The target is a lasso peptide biosynthesis PqqD family chaperone from Paenibacillus.

Target sequence: MIAALTLDSCVRQGEEHLASDIEGEKVLLHTGTYAYYNLGDIGGDIWSRLEGAATVRQVVDALMIDYAVERPECERRVLDFLEQLREQGLIRVEA

Starting antibody Fv, numbered sequentially along each chain: VH: EVQLQQSGAELVRPGALVKLSCKASGFTDDDNIMHWVKQRPEQGLELIGWIDPDFDFTIYDPKFQDKASITADTSSNTAYLQLSSLTSEDTAVYYCARNFDKIVGYWGQGTTLTVSS VL: DIKMTQSPSSMSASLGESVTITCKASRDVGDRLSWYQQKPWKSPKTLIYYADNLFDGVPSRFSGSGSGQDYSLTISSLESDDTATYYCLQDKQFPYTFGSGTKLELK

The predicted pose of the binder on its target:
Amino acid sequence: MIAALTLDSCVRQGEEHLASDIEGEKVLLHTGTYAYYNLGDIGGDIWSRLEGAATVRQVVDALMIDYAVERPECERRVLDFLEQLREQGLIRVEA
Amino acid sequence: EVQLQQSGAELVRPGALVKLSCKASGFTDDDNIMHWVKQRPEQGLELIGWIDPDFDFTIYDPKFQDKASITADTSSNTAYLQLSSLTSEDTAVYYCARNFDKIVGYWGQGTTLTVSS
Amino acid sequence: DIKMTQSPSSMSASLGESVTITCKASRDVGDRLSWYQQKPWKSPKTLIYYADNLFDGVPSRFSGSGSGQDYSLTISSLESDDTATYYCLQDKQFPYTFGSGTKLELK
Repeated sequence: MIAALTLDSCVRQGEEHLASDIEGEKVLLHTGTYAYYNLGDIGGDIWSRLEGAATVRQVVDALMIDYAVERPECERRVLDFLEQLREQGLIRVEA
Repeated sequence: EVQLQQSGAELVRPGALVKLSCKASGFTDDDNIMHWVKQRPEQGLELIGWIDPDFDFTIYDPKFQDKASITADTSSNTAYLQLSSLTSEDTAVYYCARNFDKIVGYWGQGTTLTVSS
Repeated sequence: DIKMTQSPSSMSASLGESVTITCKASRDVGDRLSWYQQKPWKSPKTLIYYADNLFDGVPSRFSGSGSGQDYSLTISSLESDDTATYYCLQDKQFPYTFGSGTKLELK
């Protein structure tokens, strides 16, 4: 069983990826599955902040500086996005 | 009632580009990932990729990454599949399919694409 | 890619009978297995998700079972309306892959 992420969850990028910018967008290749991902602008920003381990709360705090969004909405969207990255094997949860 | 309404049939020439659409309506949950699936006559189903419209986050099967481009417009609840450099191998029915509880749950009616030879 | 081997490829059965369609994954898919029904000239419809959960509106004569690499769809009390092609799908690992389908005809 895998527990849902919370604002206190600590996450970081996994090791099985290659990243590049293609036509101004952040693109990932999962080296195990060869799937391609286009992260979009906000997704790319979130991804870059996970090069080192960060809590979900830290990611939200950082995004609130740069984007005009209400905090509850930002928290929900970041949690949803990170859950998707975890499902794709692109990030991992640290203890 | 929930509905996925796809755009109408297309007849196109080889080498052309086409953009198919899929409009979602009536959904009350927030699992709005949209998949695109290809089916050739008398053949199986192949998943092309999917999009999370909230982030424009897309994923593609490597077989389609140079063929397909998936986009979405959240203001109209519409996802798009663009296919380029069309050949006879692209003649197929294309379905959109929306998530339900993280699985491929709801299906559009399909759009038939015919690439003339 | 995870290969999904579906069998049989086709079958005929009589009204009221029970049939079982199988789907074998090349790797453990951990209950990430769904079943779809596609009637002639129609789009697919979801029957079963997470291996054994019945999708909303699907009659209980459809049931799913299995775990790991081996999964089955059972259709009891067959009706003529069950004439269709049935597909499994794994969504454990991208690219998500379908079985090749089982065509079921009612006599």

Every structure and binding outcome here comes from computation, and none from measurement.

The first design changes heavy-chain aspartate 29 to tyrosine, in CDR-H1. The starting antibody, our incumbent, cannot be placed reliably on the target, so its contacts are unknown. The variant is predicted to bind about as tightly. Tyr29 finds no lasting partner, and the substitution is set aside.

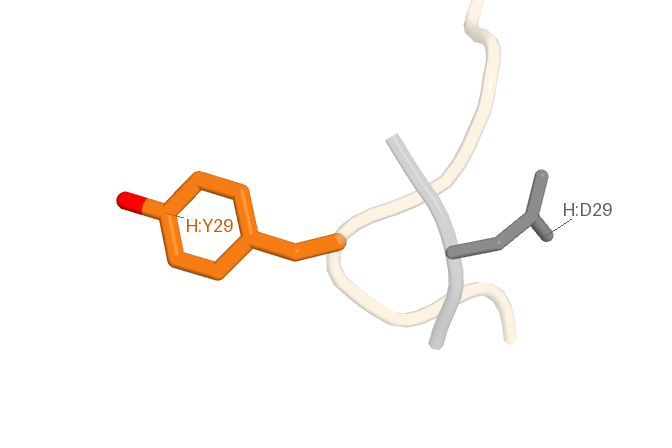
Heavy-chain aspartate 29 to tyrosine, with the old side chain gray and the new one orange; target residues, blue in close-ups, are too distant to be drawn. Throughout, dashed lines are the polar contacts of just the one model drawn; the text goes by what most predictions agree on, which may be fewer bonds.

Next, heavy-chain phenylalanine 57 to leucine in CDR-H2 is paired with light-chain phenylalanine 94 to isoleucine in CDR-L3. Predicted binding is weaker. Both substitutions trade a flat ring for a smaller branched group, but without a dependable model of the complex, neither can be blamed.

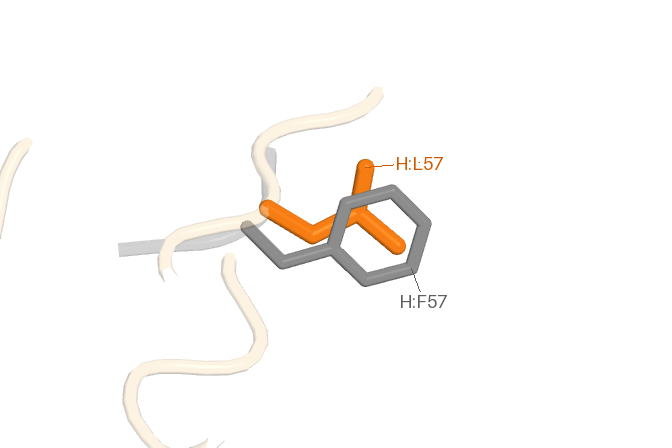
Heavy-chain phenylalanine 57 to leucine, with the old binder overlaid on the new pose and no target residue near enough to draw.

Heavy-chain threonine 58 to isoleucine, in CDR-H2, comes with light-chain proline 95 to arginine, in CDR-L3. This design is predicted to bind more weakly, and its placement remains uncertain. Losing a proline can loosen a loop, though no contacts are available to explain the result.

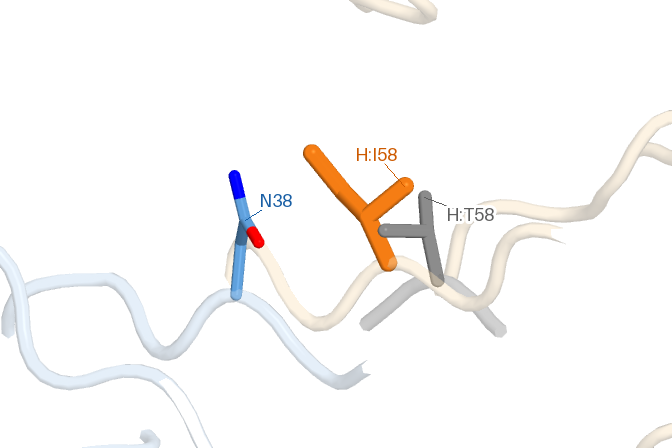
Heavy-chain threonine 58 to isoleucine, beside target Asn38.

Another design combines heavy-chain aspartate 30 to asparagine with heavy-chain phenylalanine 57 to methionine. The prediction hardly moves. Removing a charge from CDR-H1 and putting a flexible hydrophobic side chain in CDR-H2 leaves the binding mode unresolved.

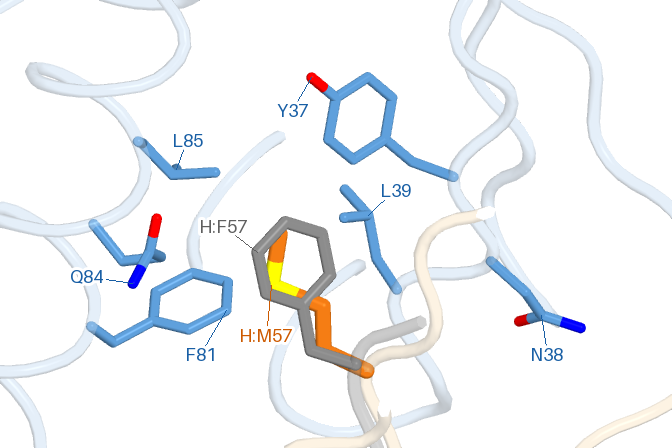
Heavy-chain phenylalanine 57 to methionine, with target Tyr37, Leu39, Phe81 and Leu85.

Within CDR-H2, heavy-chain phenylalanine 55 to aspartate is tried with threonine 58 to serine. The pair is expected to bind more weakly. The complex is again uncertain, although a charge in place of a ring would be costly if position 55 faces a nonpolar surface.

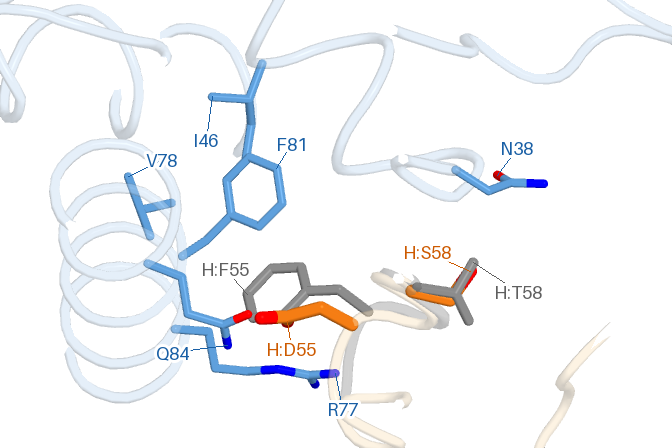
Heavy-chain phenylalanine 55 to aspartate and threonine 58 to serine, with target Asn38, Ile46, Arg77 and Phe81.

Light-chain tyrosine 96 to asparagine replaces a large aromatic in CDR-L3 with a small amide. Predicted binding stays about level. The antibody still has no clear position on the target, so this says little about what the ring can do.

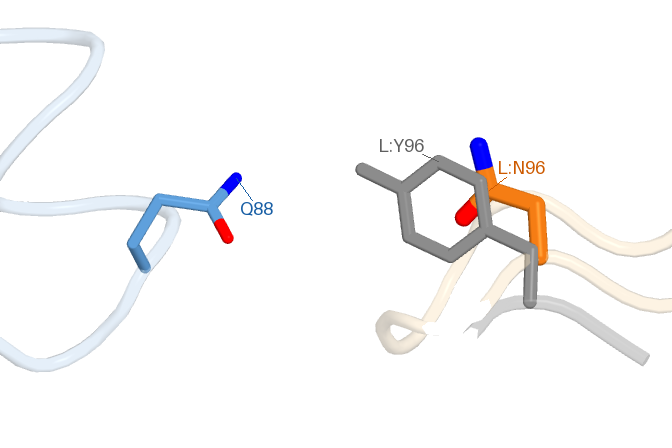
Light-chain tyrosine 96 to asparagine, near target Gln88.

Back in CDR-H2, heavy-chain phenylalanine 55 to methionine accompanies aspartate 56 to glycine. The design is predicted to bind about as tightly as the incumbent and is not kept. It does reveal contacts: Met55 rests against target Ile42 and Phe81, a hydrophobic patch formed by two helices, while Gly56 only grazes target Asn38 and Gly40.

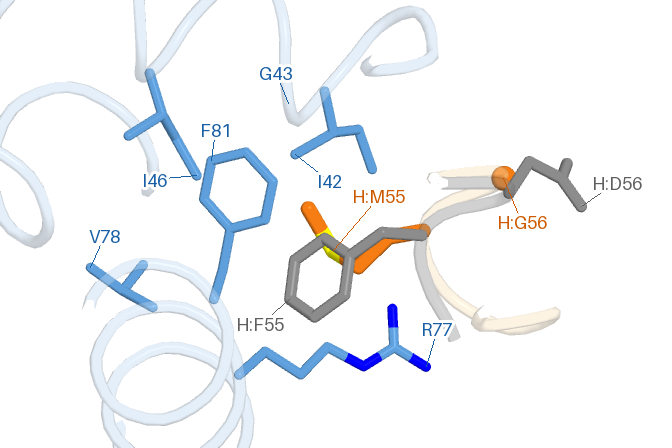
Heavy-chain phenylalanine 55 to methionine and aspartate 56 to glycine, with target Ile42, Gly43, Ile46 and Phe81.

Heavy-chain aspartate 52 to glutamate lengthens an acidic side chain in CDR-H2, and phenylalanine 57 to leucine returns alongside it. The model expects weaker binding and offers no trustworthy pose. Both designs containing Leu57 have lost ground, but each carries a second substitution.

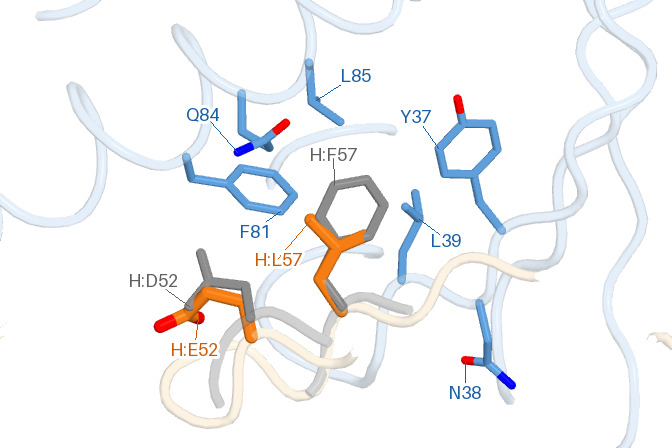
Heavy-chain phenylalanine 57 to leucine and aspartate 52 to glutamate, with target Tyr37, Leu39, Phe81 and Gln84.

The next pair, also in CDR-H2, is heavy-chain aspartate 56 to lysine and isoleucine 59 to leucine. It is predicted to bind more weakly. One reverses a charge and the other moves a branch point, and the uncertain structure cannot show which matters.

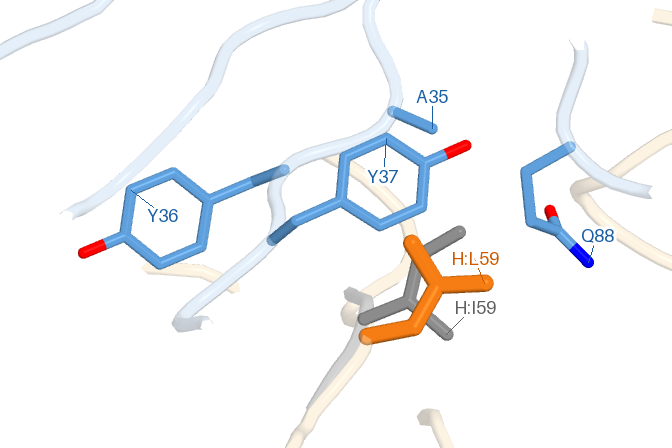
Heavy-chain isoleucine 59 to leucine, with target Ala35, Tyr36, Tyr37 and Gln88.

Heavy-chain phenylalanine 55 to methionine is now combined with threonine 58 to glutamine. This design is predicted to bind more tightly and becomes the incumbent, carrying both forward. Met55 again lies against target Ile42 and Phe81. Gln58 touches target Asn38, and their backbones form a hydrogen bond, as neighbouring strands do in a sheet. Hydrophobic contact beside backbone pairing plausibly fixes the loop in place, though neither substitution has been tried alone.

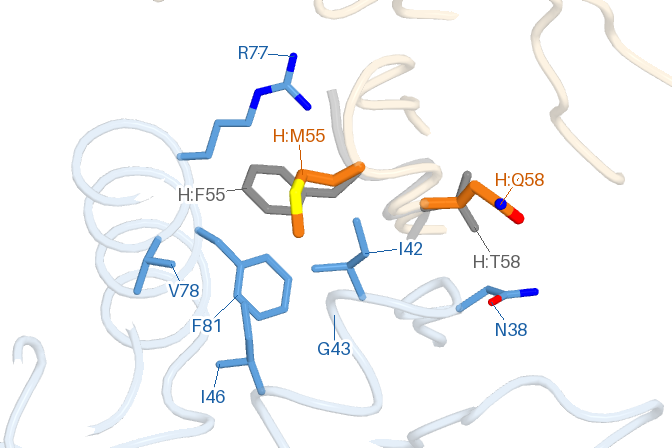
Heavy-chain phenylalanine 55 to methionine and threonine 58 to glutamine, with target Asn38, Ile42 and Phe81.

On this background come heavy-chain aspartate 29 to tyrosine and isoleucine 59 to valine. Asp29 has no consistent partner, while Ile59 touches target Tyr37 and Gln88. Predicted binding tightens, and both substitutions join the incumbent.

Tyr29 stays clear of the target, and Val59 keeps only the Tyr37 contact. Heavy-chain Phe57 now reaches target Gln84, while heavy-chain Asp30 loses a salt bridge to target Arg76 and heavy-chain Pro62 leaves target Ala35. The smaller valine may let the loop settle differently, but the contacts alone do not explain the gain.

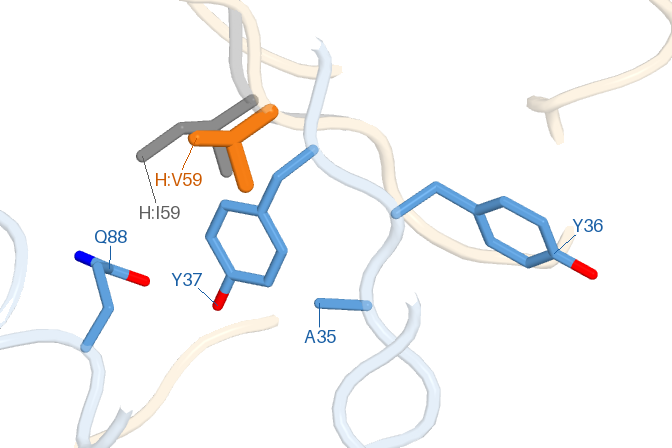
Heavy-chain isoleucine 59 to valine, with target Ala35, Tyr36, Tyr37 and Gln88.

Heavy-chain methionine 55 to phenylalanine and valine 59 to isoleucine restore two starting residues. In the incumbent, Met55 meets target Ile42 and Phe81, and Val59 meets target Tyr37. The result is predicted to bind far more weakly.

Both new side chains actually touch more of the target: Phe55 adds Ile46 and Arg77, and Ile59 adds Ala35 and Gln88. Heavy-chain Pro62 regains target Ala35, while heavy-chain Phe57 loses target Gln84. Extra bulk may keep the loop from seating well, so more contacts need not mean a better fit.

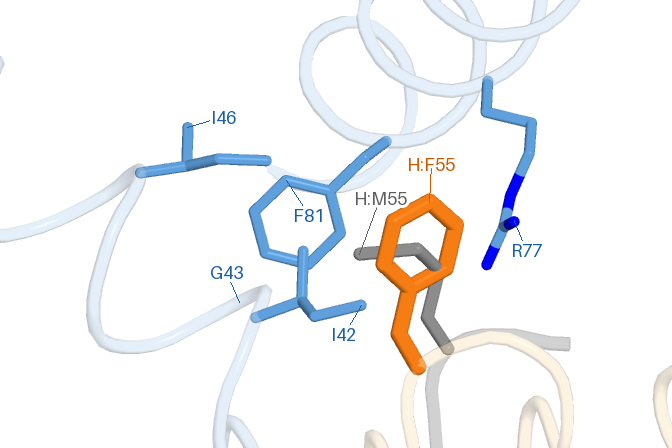
Heavy-chain methionine 55 to phenylalanine, with target Ile42, Gly43, Ile46, Arg77 and Phe81.

Heavy-chain aspartate 52 to asparagine swaps a carboxylate for an amide of similar size, where Asp52 makes no persistent contact. The design is predicted to bind far more tightly and takes over as the incumbent.

Asn52 nestles against target Gln84 and hydrogen-bonds to it. Heavy-chain Ile33 also reaches Gln84 as Phe57 lets go, and heavy-chain Lys102 forms a salt bridge with target Glu87. The gain comes despite heavy-chain Asp54 approaching the like-charged target Glu73. The likely reason is that asparagine can donate as well as accept hydrogen bonds, and is easier to bury than a charged aspartate.

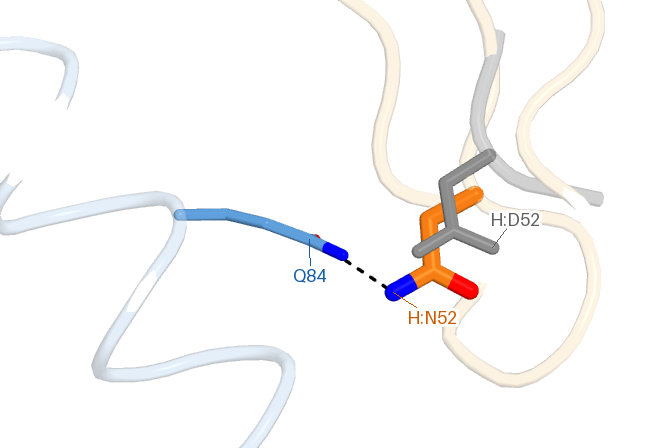
Heavy-chain aspartate 52 to asparagine, beside target Gln84.

Heavy-chain tyrosine 29 to glutamine is tested with valine 59 to isoleucine. Tyr29 has no regular partner, and Val59 sits against target Tyr37. Weaker binding is predicted. Gln29 also stays out of contact, while Ile59 again spreads to target Ala35 and Gln88. Valine looks the better fit, although position 59 has never changed alone and position 29 could act indirectly.

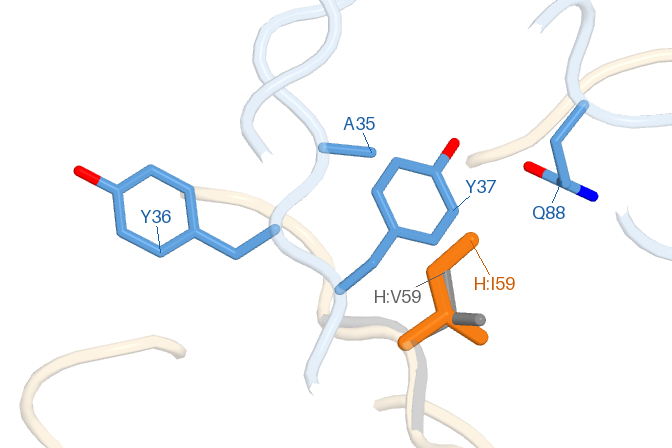
Heavy-chain valine 59 to isoleucine, with target Ala35, Tyr36, Tyr37 and Gln88.

Heavy-chain phenylalanine 57 to glutamate comes with light-chain tyrosine 96 to valine. Phe57 sits among target Tyr37, Leu39, Phe81 and Leu85, whereas Tyr96 only brushes target Gln88. This design is predicted to bind far more weakly, and it can no longer be placed reliably. Putting a charge into that hydrophobic pocket is the probable cause, though the light-chain substitution may contribute.

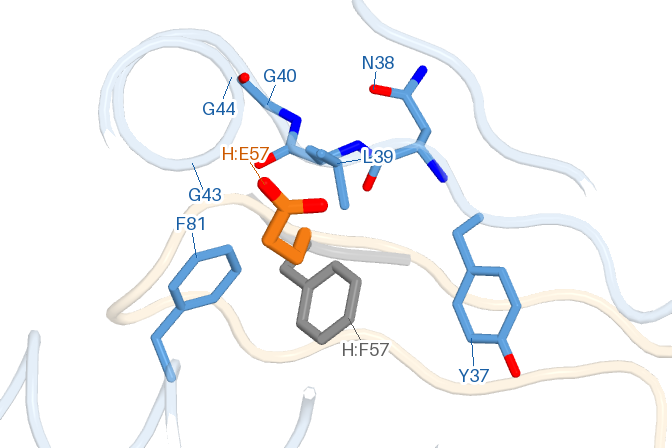
Heavy-chain phenylalanine 57 to glutamate, overlaid on the earlier design's pose, with target Tyr37, Leu39 and Phe81.

Heavy-chain glutamine 58 to leucine alters the residue that touches target Asn38 and pairs with its backbone. The variant is expected to bind more weakly, even though Leu58 preserves both interactions.

Elsewhere, heavy-chain Trp50 loses target Gln84, and heavy-chain Asp54 moves away from target Glu73. Heavy-chain Tyr29, Phe57 and Lys102 pick up target Arg76, Gln84 and Glu83, respectively. These mixed shifts give no clear explanation, but glutamine's amide may suit the polar Asn38 better than a hydrocarbon does.

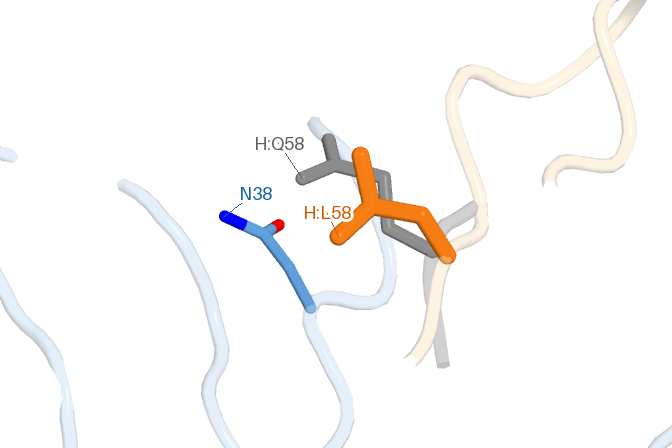
Heavy-chain glutamine 58 to leucine, beside target Asn38.

Heavy-chain tyrosine 29 to isoleucine is paired with lysine 102 to leucine, in CDR-H3. Tyr29 lacks a stable contact, while Lys102 forms the salt bridge with target Glu87. Predicted binding is far weaker.

Ile29 remains away from the target, Leu102 scarcely reaches Glu87, and heavy-chain Ile33 loses target Gln84. New salt bridges, from heavy-chain Asp54 to target Arg77 and light-chain Arg32 to Glu87, do not make up the difference. Losing the lysine's charge is the likelier cause, though the pair does not isolate it.

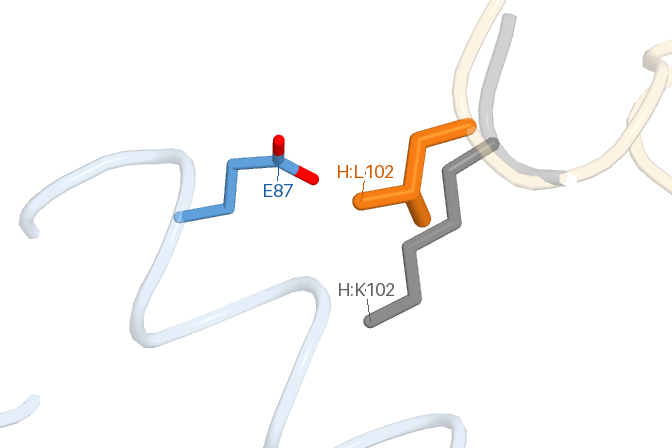
Heavy-chain lysine 102 to leucine, beside target Glu87.

The best design overall is the incumbent with five heavy-chain substitutions: aspartate 29 to tyrosine, aspartate 52 to asparagine, phenylalanine 55 to methionine, threonine 58 to glutamine and isoleucine 59 to valine. It is predicted to bind far more tightly than the start, through a confidently modelled interface.

Its sequence: VH: EVQLQQSGAELVRPGALVKLSCKASGFTYDDNIMHWVKQRPEQGLELIGWINPDMDFQVYDPKFQDKASITADTSSNTAYLQLSSLTSEDTAVYYCARNFDKIVGYWGQGTTLTVSS VL: DIKMTQSPSSMSASLGESVTITCKASRDVGDRLSWYQQKPWKSPKTLIYYADNLFDGVPSRFSGSGSGQDYSLTISSLESDDTATYYCLQDKQFPYTFGSGTKLELK

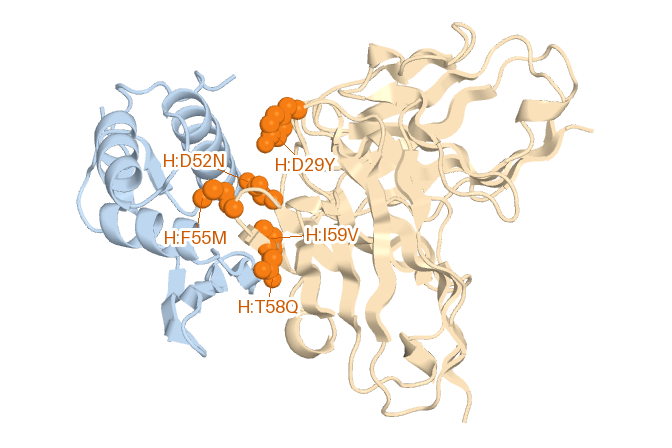
The whole final complex, with the target pale blue, the binder pale orange and side chains that differ from the start as orange spheres.

The predictions favor a binder that uses CDR-H2 to cover the target's hydrophobic patch and pair with the adjoining strand. On the heavy chain, that means phenylalanine 57 in the pocket of target Tyr37, Leu39, Phe81 and Leu85, flexible methionine 55 against target Ile42 and Phe81, and compact valine 59 on target Tyr37. Heavy-chain Gln58 and Tyr60 make backbone hydrogen bonds with target Asn38 and Tyr36, while heavy-chain Pro62 and Gln65 and light-chain Phe94 cover more of that strand.

On the target's helix, the predictions favor a neutral amide at heavy-chain 52 for Gln84, the clearest single gain, flanked by heavy-chain Ile33 and Trp50. They also favor a positive charge at heavy-chain 102 for target Glu87, and heavy-chain Asp54 supplies a salt bridge to target Arg76. They disfavor an acid at heavy-chain 52 and leucine at 58. With less certainty, since these came in pairs, they also disfavor acids at 55 or 57, extra bulk at 55 and 59, and a hydrophobic residue at 102.